# Substitutions in a minibinder against a Plasmodium ovale trafficking protein

The target is the putative trafficking protein particle complex subunit 2-like protein of Plasmodium ovale.

Target sequence: MSIMSICYLGEDDEILFFHSREENDEIASRFATYSTLNNIKKLMETNNKKGSEKRHDPYLGYVGINLSLFSSYKNYAYVIKIINFKIILTVDDSKNKYTDDILKSIFIKLHRIYADTVCNPFYEEHLGNESFLKKIKKVIETS

Starting binder sequence: SKERRRKRRRKRIRFLKFYLEFIKEQQKDEVAFYRKQGMEAQAEKVDKEYENRKKKTKKMIKLLESQ

All structures and changes in binding described here are computed predictions, not measurements.

## 1. Binder positions 12 and 26

Changing arginine 12 to isoleucine and glutamine 26 to arginine, both in helix 1, improves predicted binding. Ile12 only grazes target Val118, giving up arginine's backbone hydrogen bonds to target Val118 and Asn120 and its contact with Tyr123. Arg26 rests more fully against target Ile108 than glutamine does, despite the like charge of nearby Arg112. Neither substitution can be credited alone, and both enter the running best.

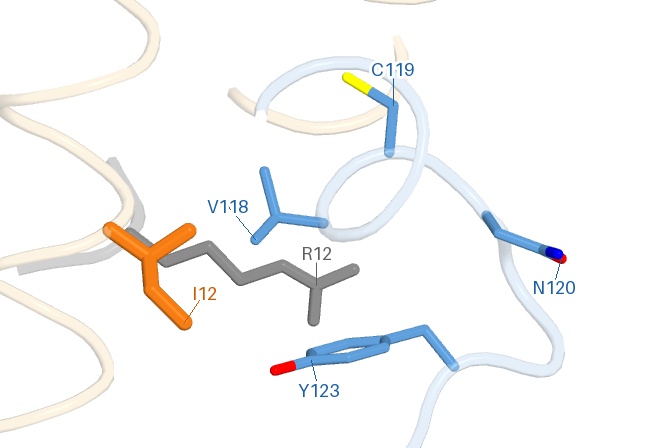
Arginine 12 to isoleucine near target Val118 and Tyr123, with the old side chain gray, the new one orange and target residues blue. Dashes in these pictures mark polar contacts in a single prediction; only those that persist from model to model count as bonds in the text.

## 2. Binder positions 14 and 22

With arginine 14 to histidine and phenylalanine 22 to methionine, predicted affinity falls sharply. No reliable bound structure emerges. In the running best, Arg14 forms a salt bridge with target Glu11 and Phe22 lies against target Pro58 and His111. Losing either the charge or the ring could be responsible.

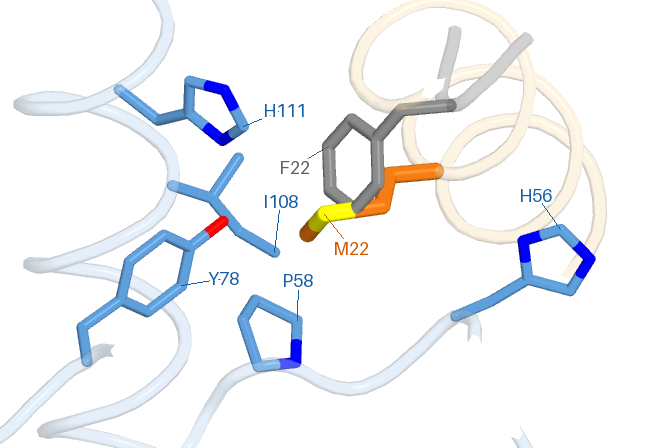
Phenylalanine 22 to methionine, with target Pro58, Ile108 and His111.

## 3. Binder positions 11 and 19

Substituting lysine 11 to arginine and tyrosine 19 to valine greatly reduces predicted binding. The binder's placement becomes too uncertain to assign contacts. Arginine preserves the charge that pairs Lys11 with target Asp12 and Glu14, whereas valine is much smaller than the ring covering target His111, Arg112 and Ala115. The valine is thus the likelier cause, though it is not tested alone.

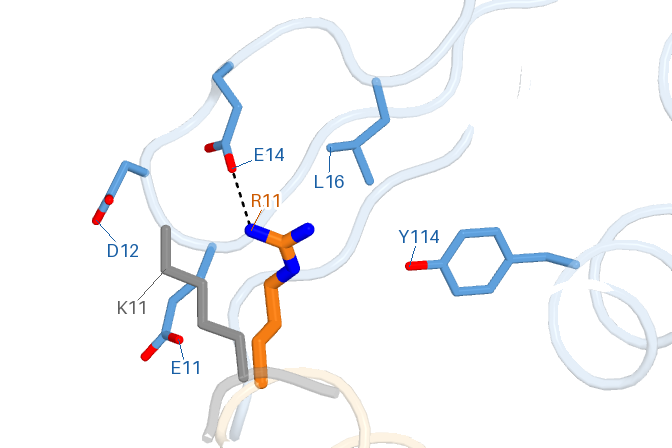
Lysine 11 to arginine, with target Glu11, Asp12 and Glu14.

## 4. Binder positions 11 and 60

Predicted affinity rises with lysine 11 to asparagine and methionine 60 to arginine. Asn11 trades salt bridges to target Asp12 and Glu14 for a hydrogen bond to target Glu11. In helix 2, Arg60 keeps methionine's contact with target Cys119 and adds a hydrogen bond to the Val118 backbone. Binder Arg14 also gains a bond to the backbone of target Ile82. Both substitutions are carried forward.

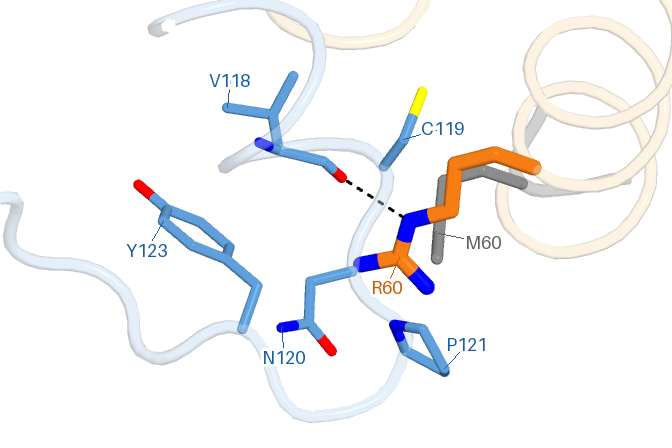
Methionine 60 to arginine, with target Val118, Cys119 and Pro121.

## 5. Binder position 11

Reverting asparagine 11 to lysine leaves predicted binding essentially unchanged. The salt bridges to target Asp12 and Glu14 return in place of the hydrogen bond to Glu11. Either arrangement seems to suit this acidic patch, which points to Arg60 as the source of the preceding gain. The running best keeps Asn11.

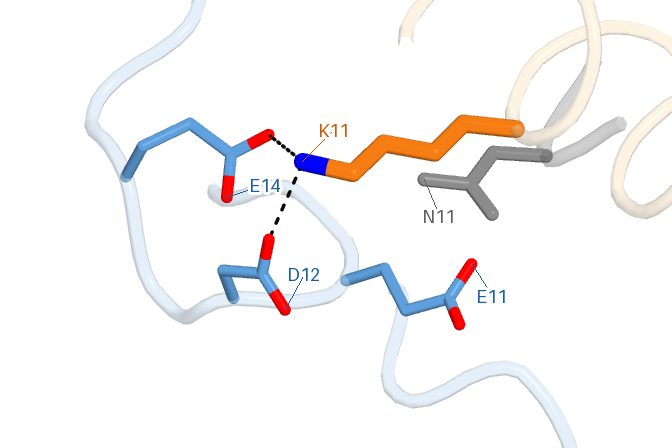
Asparagine 11 to lysine, with target Glu11, Asp12 and Glu14.

## 6. Binder positions 15 and 16

The design with phenylalanine 15 to aspartate and leucine 16 to glutamate has greatly reduced predicted binding. Phe15 sits among target Ile83, Phe85, His111, Tyr114, Ala115 and Val118, but aspartate reaches only Ile83 and His111. Glu16 leaves target Val118 and Cys119 for a salt bridge with Arg112, and the binder shifts. Charges probably fit poorly on this largely nonpolar surface.

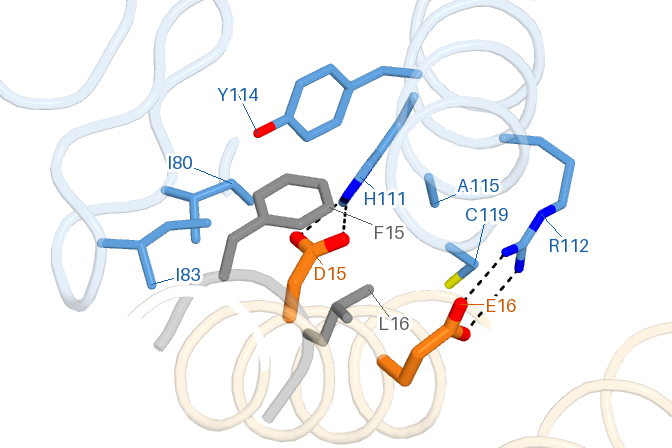
Phenylalanine 15 to aspartate and leucine 16 to glutamate, with target Ile83, His111, Arg112 and Cys119.

## 7. Binder positions 14 and 53

Predicted affinity falls with arginine 14 to lysine and arginine 53 to glutamate. Lys14 still touches target Ile83 but loses the Glu11 salt bridge and the Ile82 backbone bond. In helix 2, Glu53 puts a like charge beside target Asp116, formerly the salt-bridge partner of Arg53. Either could contribute.

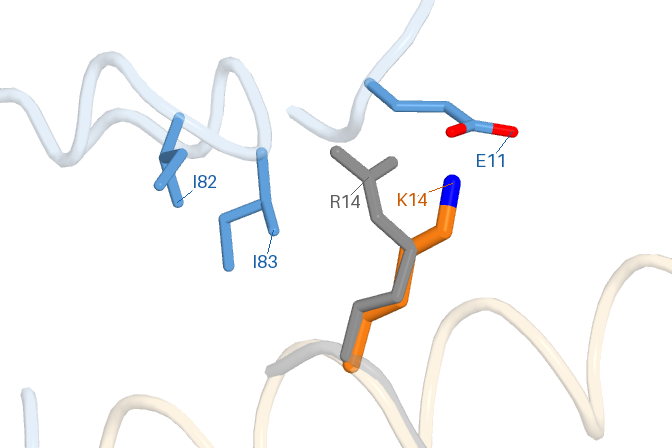
Arginine 14 to lysine, with target Glu11, Ile82 and Ile83.

## 8. Binder positions 5 and 56

Changing arginine 5 to isoleucine and lysine 56 to tyrosine reduces predicted binding. Neither residue at position 5 makes a lasting contact with the target, and Tyr56 meets target Cys119 as lysine does. The contacts do not explain this result.

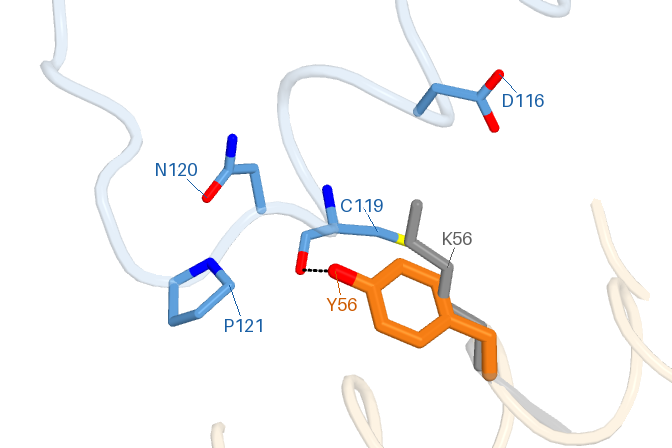
Lysine 56 to tyrosine, with target Asp116 and Cys119.

## 9. Binder positions 16 and 19

When leucine 16 to phenylalanine accompanies tyrosine 19 to phenylalanine, predicted affinity falls steeply. The complex cannot be modelled with confidence. A ring at position 16 may crowd target Val118 and Cys119, where leucine sits, or the hydroxyl of Tyr19 may matter. This design cannot separate the two.

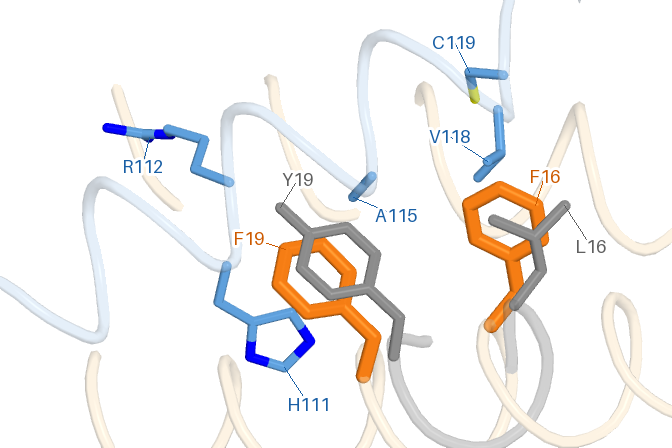
Leucine 16 to phenylalanine and tyrosine 19 to phenylalanine, with target His111, Ala115, Val118 and Cys119.

## 10. Binder position 53

On its own, arginine 53 to glutamate reduces predicted binding. Contact with target Arg112 is lost, and attraction to target Asp116 becomes repulsion, although binder Lys56 takes over the salt bridge. Pairing with Asp116 apparently outweighs the cost of placing arginine near Arg112. This substitution could suffice to explain design 7.

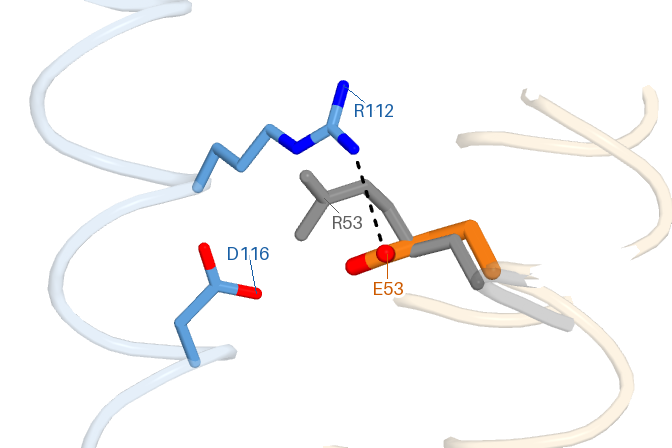
Arginine 53 to glutamate, with target Arg112 and Asp116.

## 11. Binder positions 14 and 26

Predicted binding is greatly reduced by arginine 14 to lysine together with arginine 26 to glutamate. Here Lys14 keeps the salt bridge to target Glu11 but again lacks the Ile82 backbone bond. Glu26 leaves target Ile108 to pair with Arg112. The new salt bridge seems not to compensate for the lost contacts.

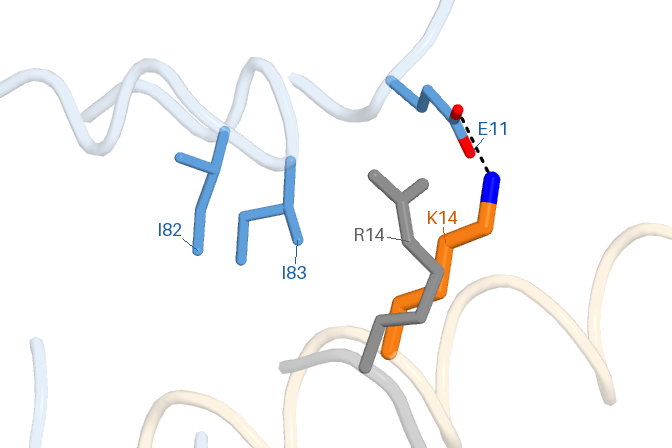
Arginine 14 to lysine, with target Glu11, Ile82 and Ile83.

## 12. Binder positions 19 and 26

Combining tyrosine 19 to arginine with arginine 26 to glutamate lowers predicted affinity. Arg19 keeps contact with target His111 and Ala115 but brings a positive charge close to Arg112. Glu26 again exchanges target Ile108 for Arg112. Both designs containing Glu26 fare worse, hinting that Ile108 is the more useful partner, although each carries another substitution.

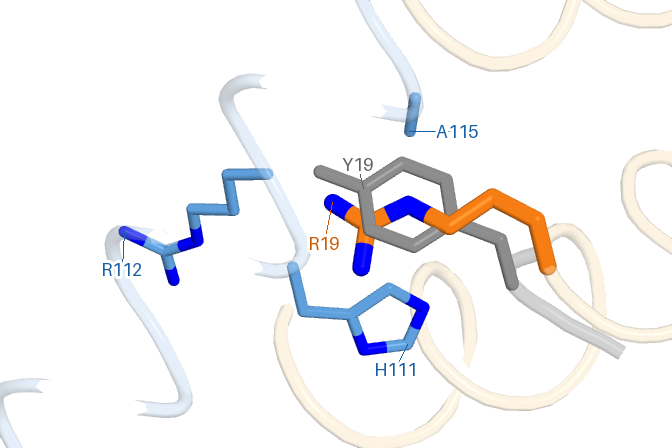
Tyrosine 19 to arginine, with target His111, Arg112 and Ala115.

## 13. Binder positions 21 and 53

With glutamate 21 to histidine and arginine 53 to asparagine, predicted binding is strongly reduced. His21 loses glutamate's contact with target His56, and the short, neutral Asn53 only brushes target Asp116. The result fits a need for a long, positive side chain at position 53, but His21 may share the cost.

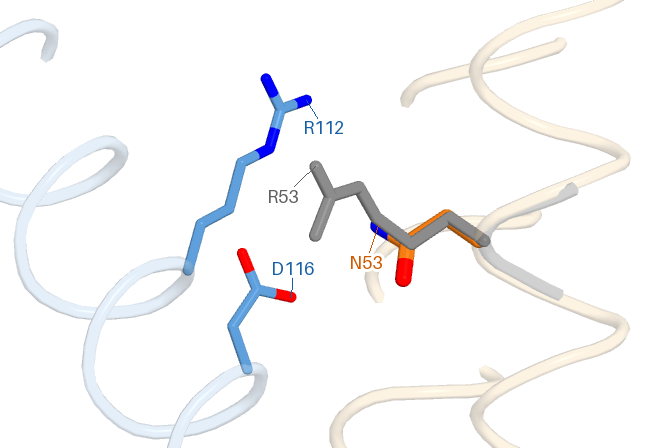
Arginine 53 to asparagine, with target Arg112 and Asp116.

## 14. Binder position 18

The substitution of phenylalanine 18 to asparagine improves predicted binding. The ring's contacts with target His56, Pro58, Ile80, Ile82 and His111 give way to contact with Ile83, while binder Phe22 now reaches target Ile108. The smaller residue may let helix 1 settle more comfortably, though the contacts alone do not account for the gain. Asn18 joins the running best.

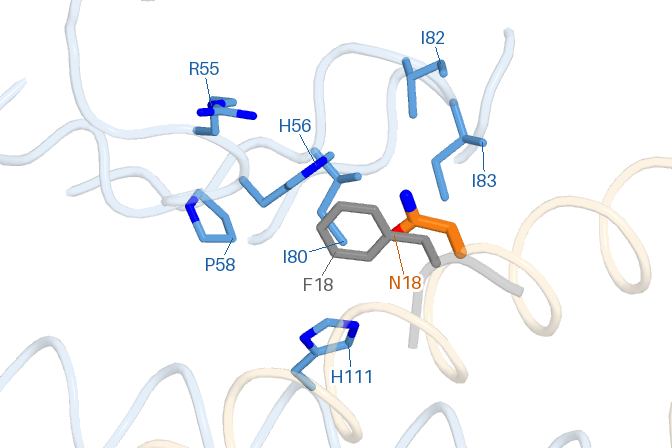
Phenylalanine 18 to asparagine, with target His56, Pro58, Ile80 and Ile83.

## 15. Binder positions 12 and 18

Predicted affinity falls on reverting isoleucine 12 to arginine and asparagine 18 to phenylalanine. Arg12 touches target Tyr123 as well as Val118, and Phe18 regains its broad contacts, while binder Phe22 loses target Ile108. This agrees with design 14 and leaves the separate effect of position 12 unresolved.

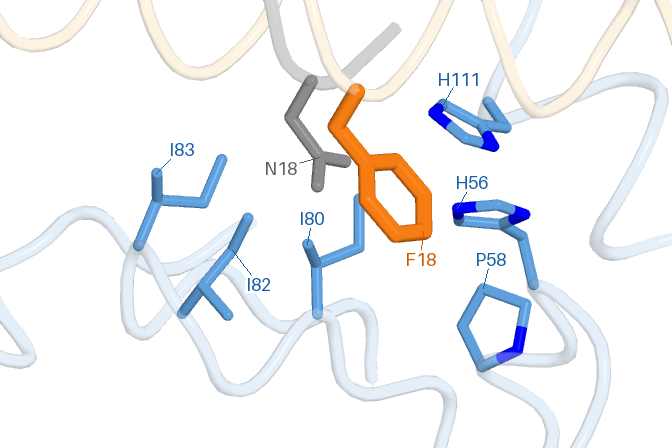
Asparagine 18 to phenylalanine, with target His56, Pro58, Ile80 and Ile83.

## 16. Binder positions 14 and 15

Changing arginine 14 to glutamate and phenylalanine 15 to leucine brings a large fall in predicted affinity. Glu14 forfeits the salt bridge to target Glu11 and the Ile82 backbone bond. Leu15 retains most of the ring's neighbors but not target Val118, and the binder moves. Both charge reversal and a less completely filled pocket are plausible causes.

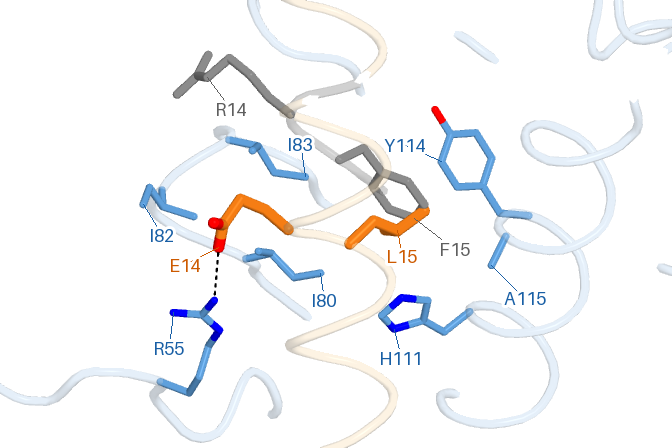
Arginine 14 to glutamate and phenylalanine 15 to leucine, with target Ile82, Ile83, His111 and Tyr114.

## 17. Binder position 7

Predicted binding is about the same after lysine 7 to leucine. A salt bridge to target Asp12 becomes a glancing contact, suggesting that this pair near the start of helix 1 contributes little. Lys7 stays in the running best.

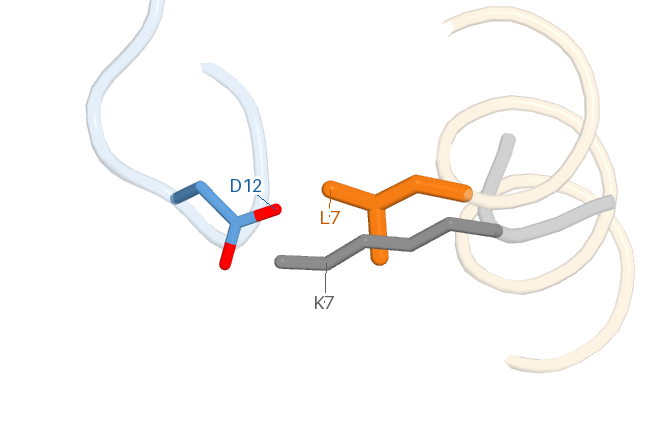
Lysine 7 to leucine, with target Asp12.

## 18. Binder positions 15 and 26

Substituting phenylalanine 15 to tyrosine and arginine 26 to valine sharply reduces predicted binding. Tyr15 keeps the ring's contacts and adds a hydrogen bond to target His111. Val26 no longer reaches the target, and binder Phe22 also loses target Ile108. Uncovering Ile108 or burying a hydroxyl could each be costly.

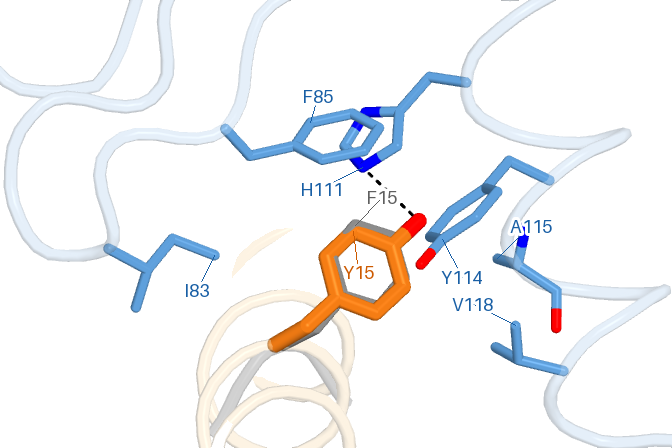
Phenylalanine 15 to tyrosine, with target Ile83, Phe85, His111 and Tyr114.

## The final binder

Design 14 is the best overall, with predicted binding greatly improved over the start and a confidently modelled interface. It carries Asn11, Ile12, Asn18, Arg26 and Arg60.

Final binder sequence: SKERRRKRRRNIIRFLKNYLEFIKERQKDEVAFYRKQGMEAQAEKVDKEYENRKKKTKKRIKLLESQ

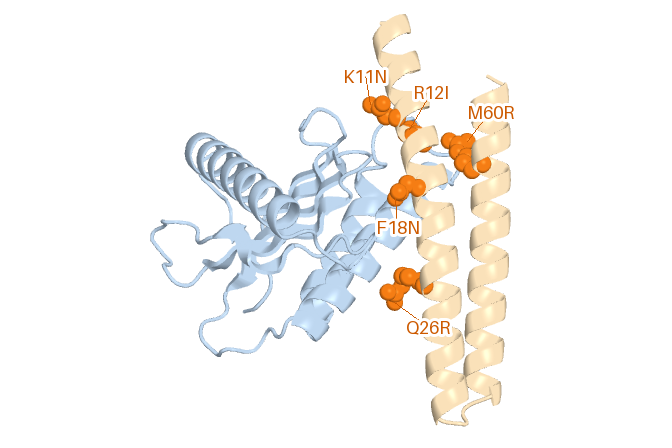
The final complex, with the target pale blue, the binder pale orange and side chains that differ from the start as orange spheres.

## What the predictions favor

In helix 1, the predictions favor Phe15 in the pocket between target Ile83 and the His111 to Val118 stretch. Binder Leu16 against target Val118, Tyr19 against His111 and Ala115, and Phe22 against Pro58 and Ile108 extend this nonpolar face. Binder Arg14 anchors to target Glu11 and the Ile82 backbone, while the long Arg26 reaches target Ile108. Support for these residues comes from paired substitutions, so their individual importance is inferred.

The more direct evidence favors asparagine over phenylalanine at position 18 and, in helix 2, Arg53 opposite target Asp116 and Arg60 bonding to the target Val118 backbone. Position 7 tolerates lysine or leucine, and position 11 lysine or asparagine.

The predictions disfavor an acid at position 53, and designs that disturb Arg14 or the nonpolar face consistently fare worse. Acids at positions 16 or 26 do pair with target Arg112, but they give up nonpolar contacts and appear only in designs with reduced predicted binding.